An arginine on a helix of the target, a DUF3574 domain-containing protein from Beijerinckiaceae, is the most distinctive residue of this binding site. The site runs along that helix, through a short loop and onto a neighboring strand. The binder is a 115-residue nanobody (VHH).

Target sequence, possibly a single domain of the protein: MRHAVAEEAKPSTGACQTLARLELFFGAGSSQKPVSHTAFARFLAREVTPRFPQGLSLFEGTGQWRDSKGRSSQEASRLLLIFYVPDTESNEKIEAIRQAYKRRFHQQSVLRADGTSCVSF

Starting binder: QVQLVESGGGLVQAGGSLRLSCAASGFTESLKITYWYRQAPGKEREWVAAIITSDGETEYADSVKGRFTISRDNAKNTVYLQMNSLKPEDTAVYYCYVLNLFHYWGQGTQVTVSA

Computed backbone of the complex, before any changes:
């Protein structure tokens, strides 16, 4: 049987800071016109870092799944993870990044997921 | 923790060369990309060059292609920017920046190119 002690063990002690958490998922392009590592590095330098200079993390990966017809597929992707303090310009900056990627690399979408996290350094 | 220290700046005449260094101290096993940026007085900070840690590939801003070369010495955990054929327009404070979670900018190193 749980007691309420766990809630008191987690009072806001200043051990973490609540930050906005942004996840952007970028497709790596088609096999005929892939988004190279250097093209992506250039995109980050021009479009992302100036808007979020406090820091960002890049993860590269491949997903594999089966569709409803049993076919397997793999997609290369890049995930940017950004923790930030939101302000009145944050949404415009995020949307500008998404639009710049879609235009530059002829992509239909950049998946955006927003959340919050308790962050400790 | 990781600290980034830029060095190698100075005063040079147009057409001259300089080599900047960015020394990282501490362990940085998750570093993906190291960049050089620069900021001239009254202007916004702009990207100059990038080197990808995993494969050593490089990328450059159009304004410096053919004149600047970014390279890495893994043994010294140091990234360099070789700047040749310098122009007065290259005058700026140069910063290295490492793509990683919550990195700060270094203090920068001044490059001044006289006519």
């Amino acid at each position: 049987m749980r007691h309420a002690v766990a809630e008191e063990a987690k009072p806001s002690t200043g051990a973490c800071q609540t930050l906005a958490r942004l996840e952007l998922f970028f497709g790596a392009g088609s096999s005929q016109k892939p988004v190279s590592h250097t093209a992506f590095a250039r995109f980050l330098a021009r479009e992302v870092t100036p808007r979020f200079p406090q820091g960002l993390s890049l993860f590269e990966g491949t997903g594999q799944w089966r569709d409803s017809k049993g076919r397997s597929s793999q997609e290369a992707s890049r995930l940017l993870l950004i923790f930030y303090v939101p302000d009145t310009e944050s949404n415009e900056k995020i949307e500008a990044i998404r639009q710049a990627y879609k235009r530059r690399f002829h992509q239909q979408s950049v998946l955006r997921a927003d959340g919050t996290s308790c962050v400790s350094f | 923790q990781v600290q980034l220290v830029e060095s190698g700046g100075g005063l040079v005449q147009a057409g001259g060369s300089l080599r900047l260094s960015c020394a990282a101290s501490g362990f940085t096993e998750s570093l993906k990309i190291t960049y050089w940026y620069r900021q001239a007085p009254g202007k916004e900070r702009e990207w100059v060059a990038a080197i990808i840690t995993s494969d050593g590939e490089t990328e450059y801003a159009d304004s410096v292609k053919g004149r600047f070369t970014i390279s890495r010495d893994n043994a010294k955990n140091t990234v360099y920017l070789q700047m040749n054929s310098l122009k007065p327009e290259d005058t700026a404070v140069y910063y290295c920046y490492v793509l990683n979670l919550f990195h700060y900018w270094g203090q920068g190193t001044q490059v001044t190119v006289s006519a």

None of these binders has been made or tested, so all structures and binding effects are predictions. Numbering is sequential along each chain and follows no antibody scheme.

In the starting model, binder E59 and D62 form salt bridges with that arginine, target R42. Binder Y35, Y37 and W47 lie along the helix, while CDR3 reaches the strand around target L56 and L58. Each variant is compared with its parent, the best design up to that point.

## H103S

Following H103S in CDR3, predicted affinity for the target increases relative to the parent. The histidine only grazes target P53 and Q54. Serine hydrogen-bonds to the backbone of target L56 through both its own backbone and its hydroxyl, which suggests that a small polar residue lets CDR3 settle against the strand. The edit is carried forward.

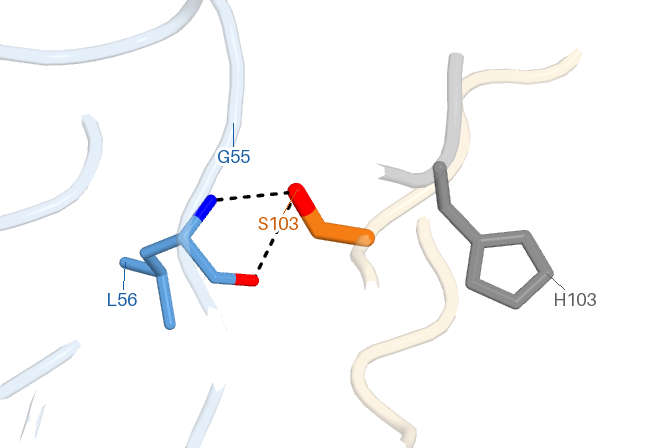
H103S beside target G55 and L56, with the old binder laid onto the new pose, the old side chain in gray, the new one in orange and target residues in blue. Each close-up shows one of several predicted models, with close polar atoms joined by dashes; a bond that most other predictions lack is treated as absent in the text.

## N100G

For N100G in CDR3, the computed binding verdict is favorable. Asparagine brushes target S57 and L58, and glycine only brushes L58, so the contacts do not explain the gain. Glycine may allow a more comfortable loop shape. It joins S103 in the parent.

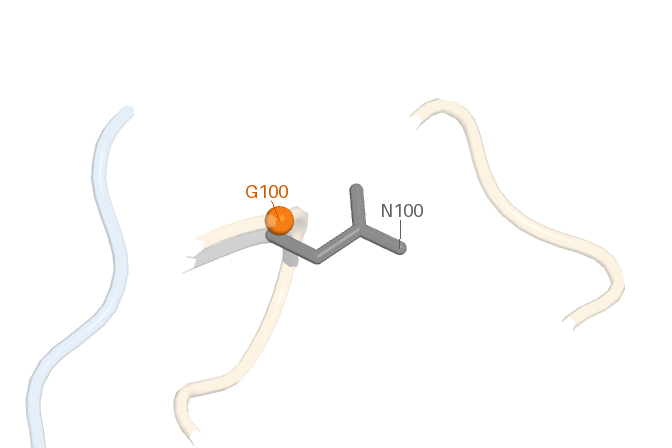
N100G, with no target residue close enough to be drawn.

## Y97T

After Y97T in CDR3, predicted binding is far worse than the parent's. Tyrosine rests against target T49, whereas the threonine variant cannot be placed reliably on the target. The short side chain probably lacks the reach to replace the ring. Y97 stays.

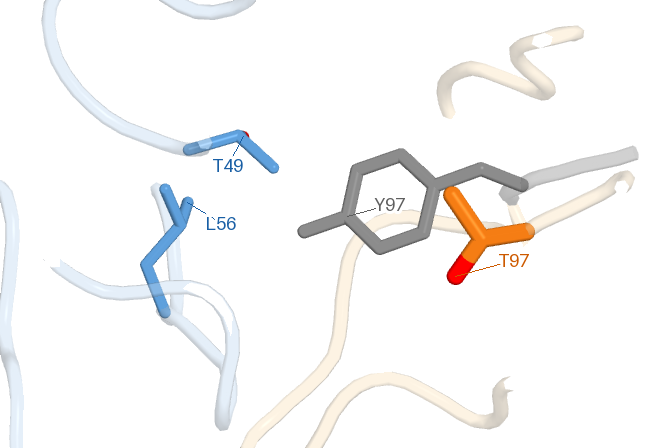
Y97T with target T49 and L56.

## S103Q

With S103Q in CDR3, the binder's hold is expected to loosen. Glutamine lies against target Q54, G55 and L56 but loses serine's hydrogen bonds to the L56 backbone. Broader contact appears to be a poor trade for those bonds, and serine is retained.

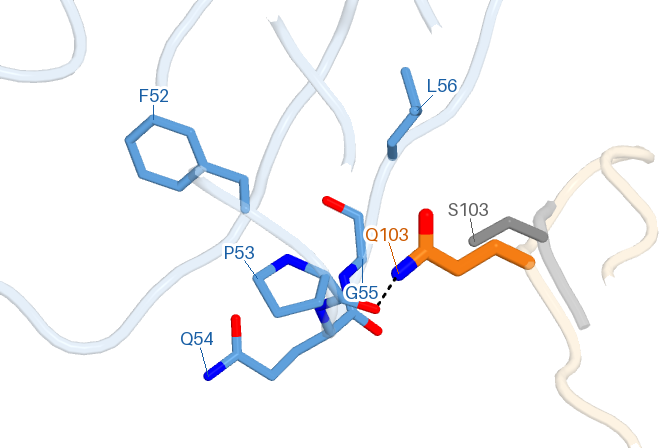
S103Q with target F52 through L56.

## S103V

S103V sharply decreases predicted affinity. Serine's bonded arrangement at target L56 gives way to a complex with no dependable geometry. Valine is fairly small, but it has no hydroxyl and branches next to the backbone, either of which could spoil the fit. The edit is dropped.

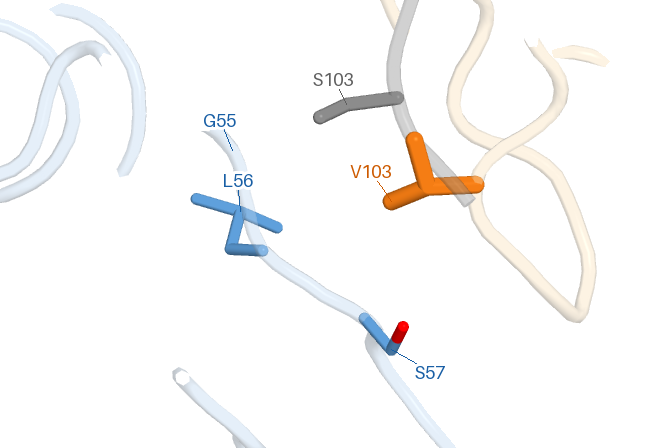
S103V with target G55, L56 and S57.

## F102W

For F102W in CDR3, the predicted verdict is neutral. In the current parent, phenylalanine only skims target L56 and S57. Tryptophan reaches target F83, and binder D55 gains a hydrogen bond to target H37, but binder L101 loses contact with target F59. These changes may cancel out, and the parent is unchanged.

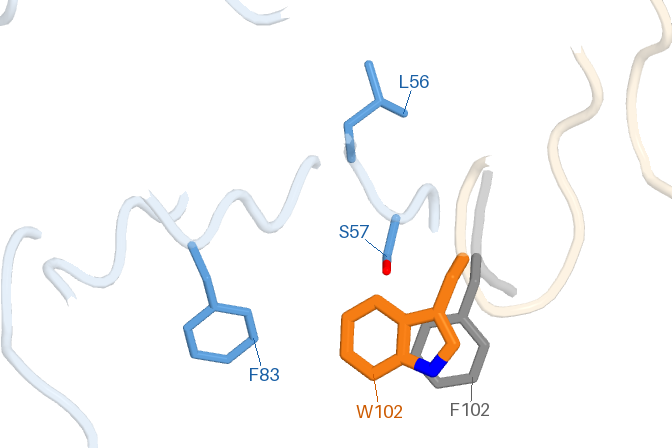
F102W with target L56, S57 and F83.

## L99F

Modelled binding after L99F in CDR3 is much worse than the parent's. Leucine nestles against target L56 and L58, while phenylalanine leaves the binder's placement uncertain. Both are hydrophobic, so the larger, rigid ring probably has the wrong shape for this patch. Leucine stays.

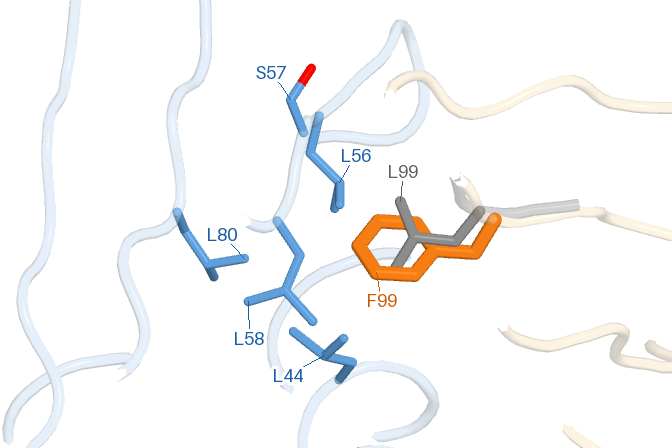
L99F with target L44, L56, S57, L58 and L80.

## Y97R

With Y97R in CDR3, the hold on the target is predicted to loosen. Arginine keeps the contact with target T49 and adds a hydrogen bond to it. Binder Y37 also bonds to target T49, but stops leaning on target A45. A long side chain seems to replace tyrosine better than threonine does, though still incompletely. The edit is not kept.

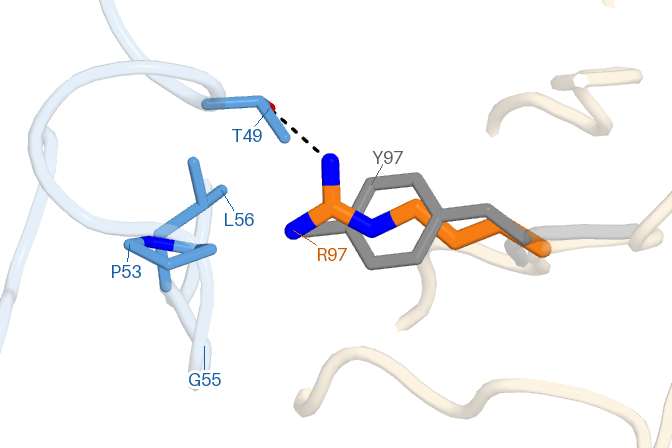
Y97R with target T49, P53, G55 and L56.

## S103R

Following S103R in CDR3, computed affinity falls steeply. Arginine touches target Q54 and forfeits the hydrogen bonds to target L56. As with glutamine, a long side chain may keep the backbones from meeting. The parent keeps serine.

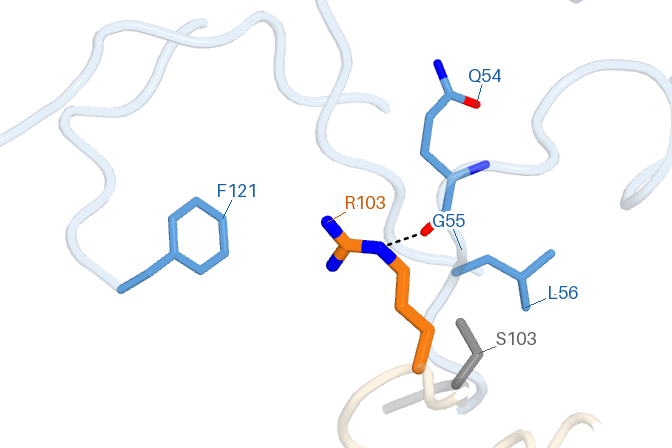
S103R with target Q54, G55, L56 and F121.

## F102G

For F102G in CDR3, the modelled verdict is favorable. The ring's glancing contacts are replaced by a hydrogen bond from the glycine backbone to target S57. Binder G100 also gains a backbone-to-backbone bond with target L58, and binder S103 settles against target L56. Glycine's flexibility plausibly lets the loop line up along the strand, which neither aromatic residue achieves to the same extent. The edit is carried forward.

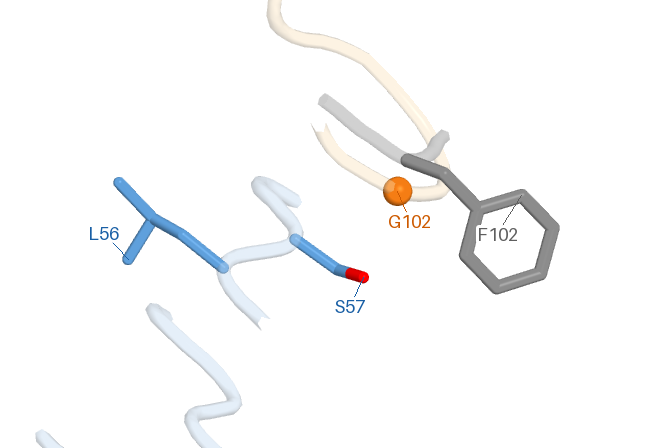
F102G with target L56 and S57.

## L99P

After L99P in CDR3, predicted binding is far poorer than that of the new parent. Leucine now contacts target L56, S57 and L58, whereas the proline variant yields no trustworthy model of the complex. Proline shortens the hydrophobic side chain and constrains the backbone, and either could be responsible. L99 remains.

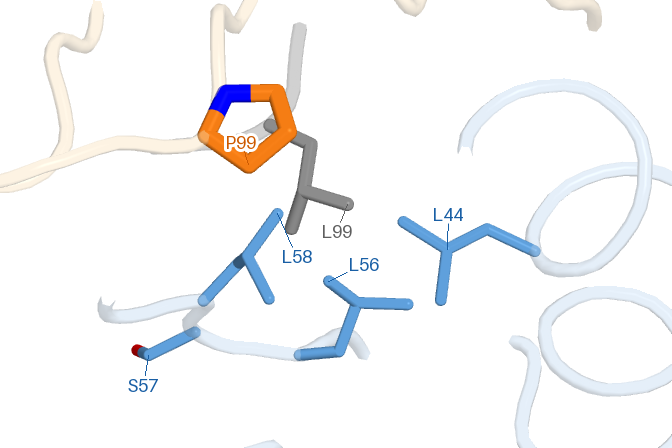
L99P with target L44, L56, S57 and L58.

## I33L

With I33L in CDR1, the binder's hold is expected to loosen greatly. Isoleucine sits against target A41, but leucine makes only faint contact with target A41 and L58. Binder K32 also loses its contact with target L58. These side chains are isomers, so the position of the branch likely matters. Isoleucine is retained.

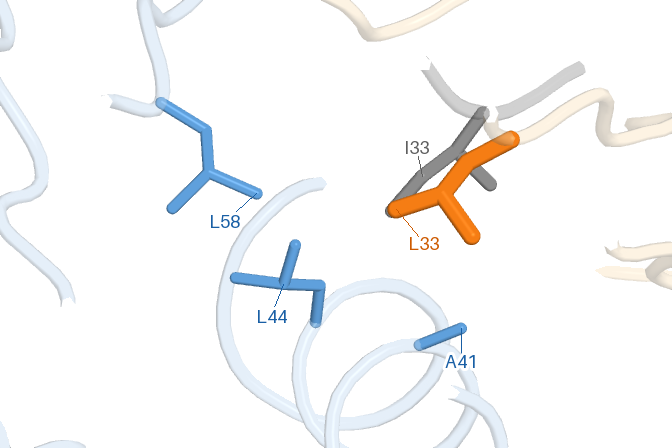
I33L with target A41, L44 and L58.

## G102P

G102P in CDR3 greatly decreases predicted affinity. Proline loses the bond to target S57 and finds no lasting contact of its own. The backbone bonds from binder G100 to target L58 and from binder S103 to target L56 also vanish, as does binder K32's contact with target L58. Rigid and lacking an amide hydrogen, proline appears to disrupt the whole pairing. Glycine stays.

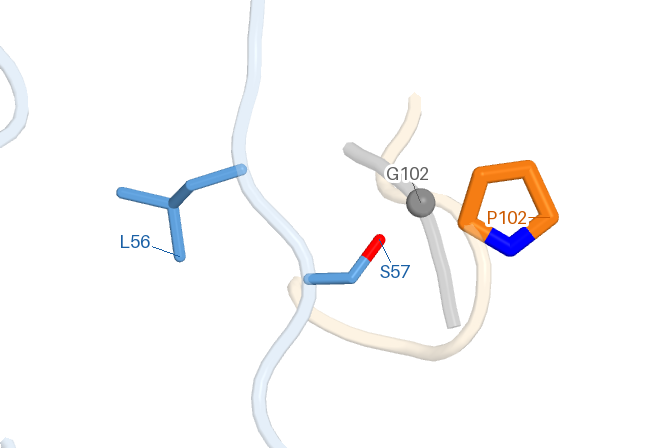
G102P with target L56 and S57.

## Y35V

For Y35V in CDR1, the computed verdict is strongly unfavorable. Tyrosine covers target A41 and A45 and hydrogen-bonds to the A41 backbone. With valine, no convincing binding arrangement emerges. It can supply no side-chain hydrogen bond and is probably too short to cover these alanines. The edit is discarded.

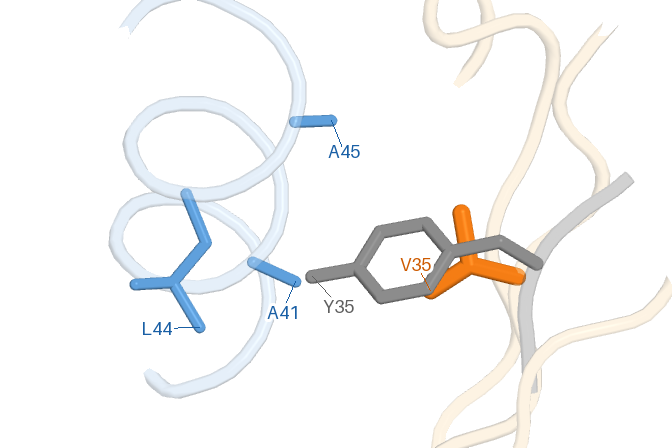
Y35V with target A41, L44 and A45.

## S103Y

Predicted binding after S103Y in CDR3 is far below the parent's. Serine both touches and hydrogen-bonds to target L56, while the tyrosine variant's position is unresolved. Tyrosine has a hydroxyl too, but a bulky ring presumably holds it too far out to do the same job. S103 stays.

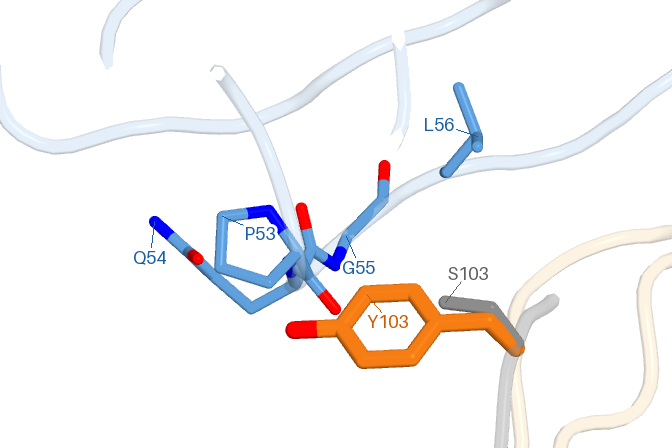
S103Y laid onto the earlier design's pose, with target P53 through L56.

## I52W

With I52W in CDR2, the binder's hold is predicted to tighten. Isoleucine contacts target H37 and T38. Tryptophan spreads across target H37, F40, A41, L58 and E60 and hydrogen-bonds to the H37 backbone, while binder I33 shifts from target A41 to L58. The broad indole seems well suited to bridging helix and strand, with its NH as a polar anchor. The edit is carried forward.

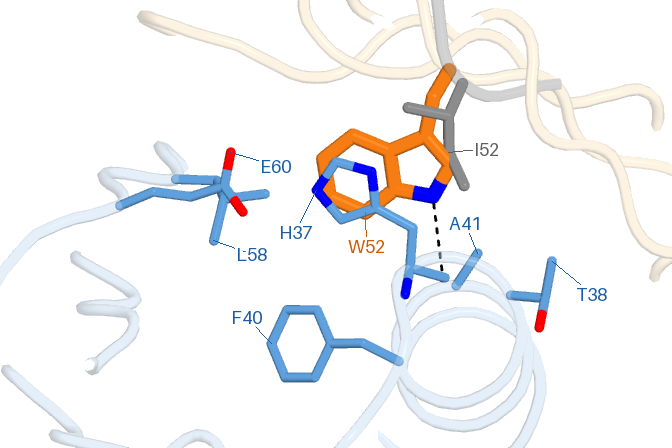
I52W with target H37, T38, F40, A41, L58 and E60.

## E59H

Following E59H in CDR2, modelled affinity drops sharply. Histidine keeps the contact with target T38 and hydrogen-bonds to it, as binder E57 now does. However, glutamate's salt bridge to target R42 is gone, and binder Y60 and D62 lose their own links to that arginine. The acid appears to organize a network that the new bonds cannot replace. E59 is retained.

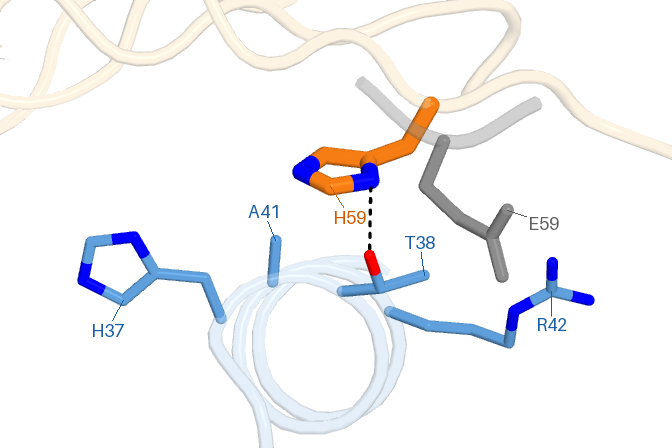
E59H with target H37, T38, A41 and R42.

## Y35W

For Y35W in CDR1, the predicted binding verdict is neutral. Tryptophan preserves the hydrogen bond to the target A41 backbone and the contacts with target A41 and A45. It also reaches target L44, while binder W52 loses touch with target A41. Either aromatic hydrogen-bond donor seems to serve here, and the parent keeps tyrosine.

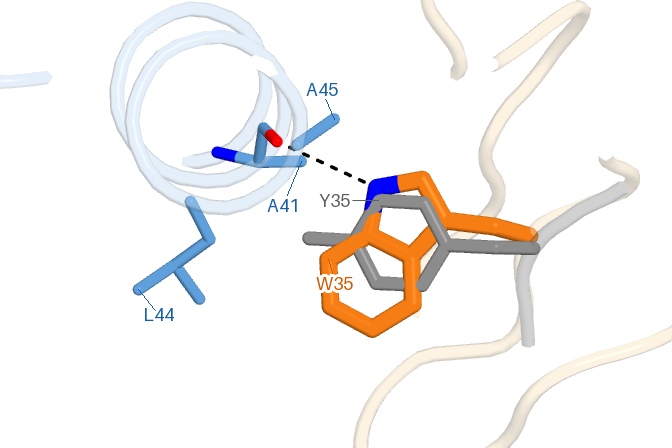
Y35W with target A41, L44 and A45.

## Y35P

After Y35P, computed binding is worse than the parent's. Proline gives up tyrosine's hydrogen bond and has no stable target contact. Binder K32 and I33 leave target L58, with I33 moving to target A41. Binder Y37 trades its packing against target A45 for a bond to target T49, and the backbone of binder T58 bonds to target T38. Loss of the aromatic donor probably causes the decline, though the contacts do not clearly explain why valine fares worse. The edit is not kept.

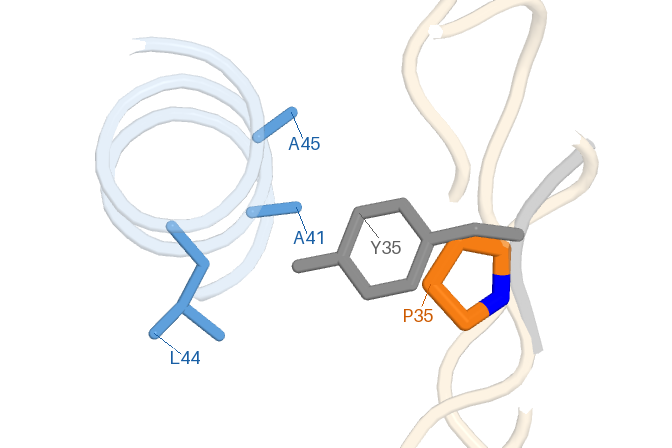
Y35P with target A41, L44 and A45.

## The resulting design

The best design is H103S+N100G+F102G+I52W. It is predicted to bind far better than the starting binder, and its interface is modelled with confidence.

Final sequence: QVQLVESGGGLVQAGGSLRLSCAASGFTESLKITYWYRQAPGKEREWVAAIWTSDGETEYADSVKGRFTISRDNAKNTVYLQMNSLKPEDTAVYYCYVLGLGSYWGQGTQVTVSA

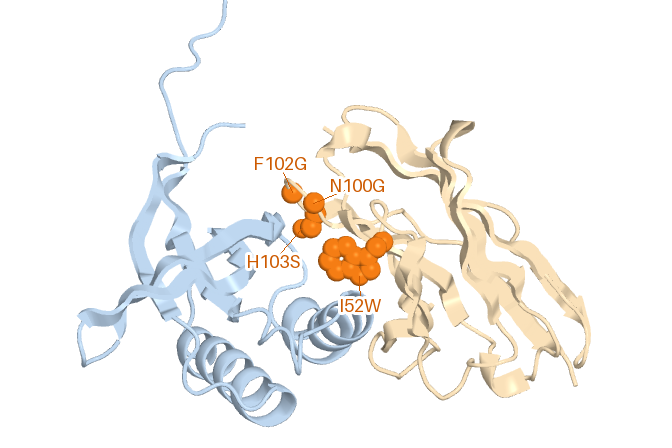
The whole final complex, with the target in pale blue, the binder in pale orange and the side chains that differ from the start as orange spheres.

## What this target wants

Along target L56 to L58, the predictions favor a CDR3 that can approach closely enough to pair backbones. That means glycine at binder positions 100 and 102, serine at 103, and leucine at 99 for hydrophobic contact.

On the helix, they favor aromatic side chains that can donate hydrogen bonds: tryptophan at binder position 52, bridging toward the strand, and tyrosine or tryptophan at 35, over target A41 and A45. Binder I33 and Y97 are best kept, as is E59, which engages target R42 together with binder Y60 and D62. The binder's framework residues Y37, W47 and W105 also line the interface, but no variant tests them.

The predictions argue against larger or branched residues at binder position 103, proline at 35, 99 or 102, short side chains at 35 or 97, and loss of the acid at 59. Even the conservative-looking I33L and L99F carry large predicted costs, so hydrophobic side chains here appear to need a matching shape as well.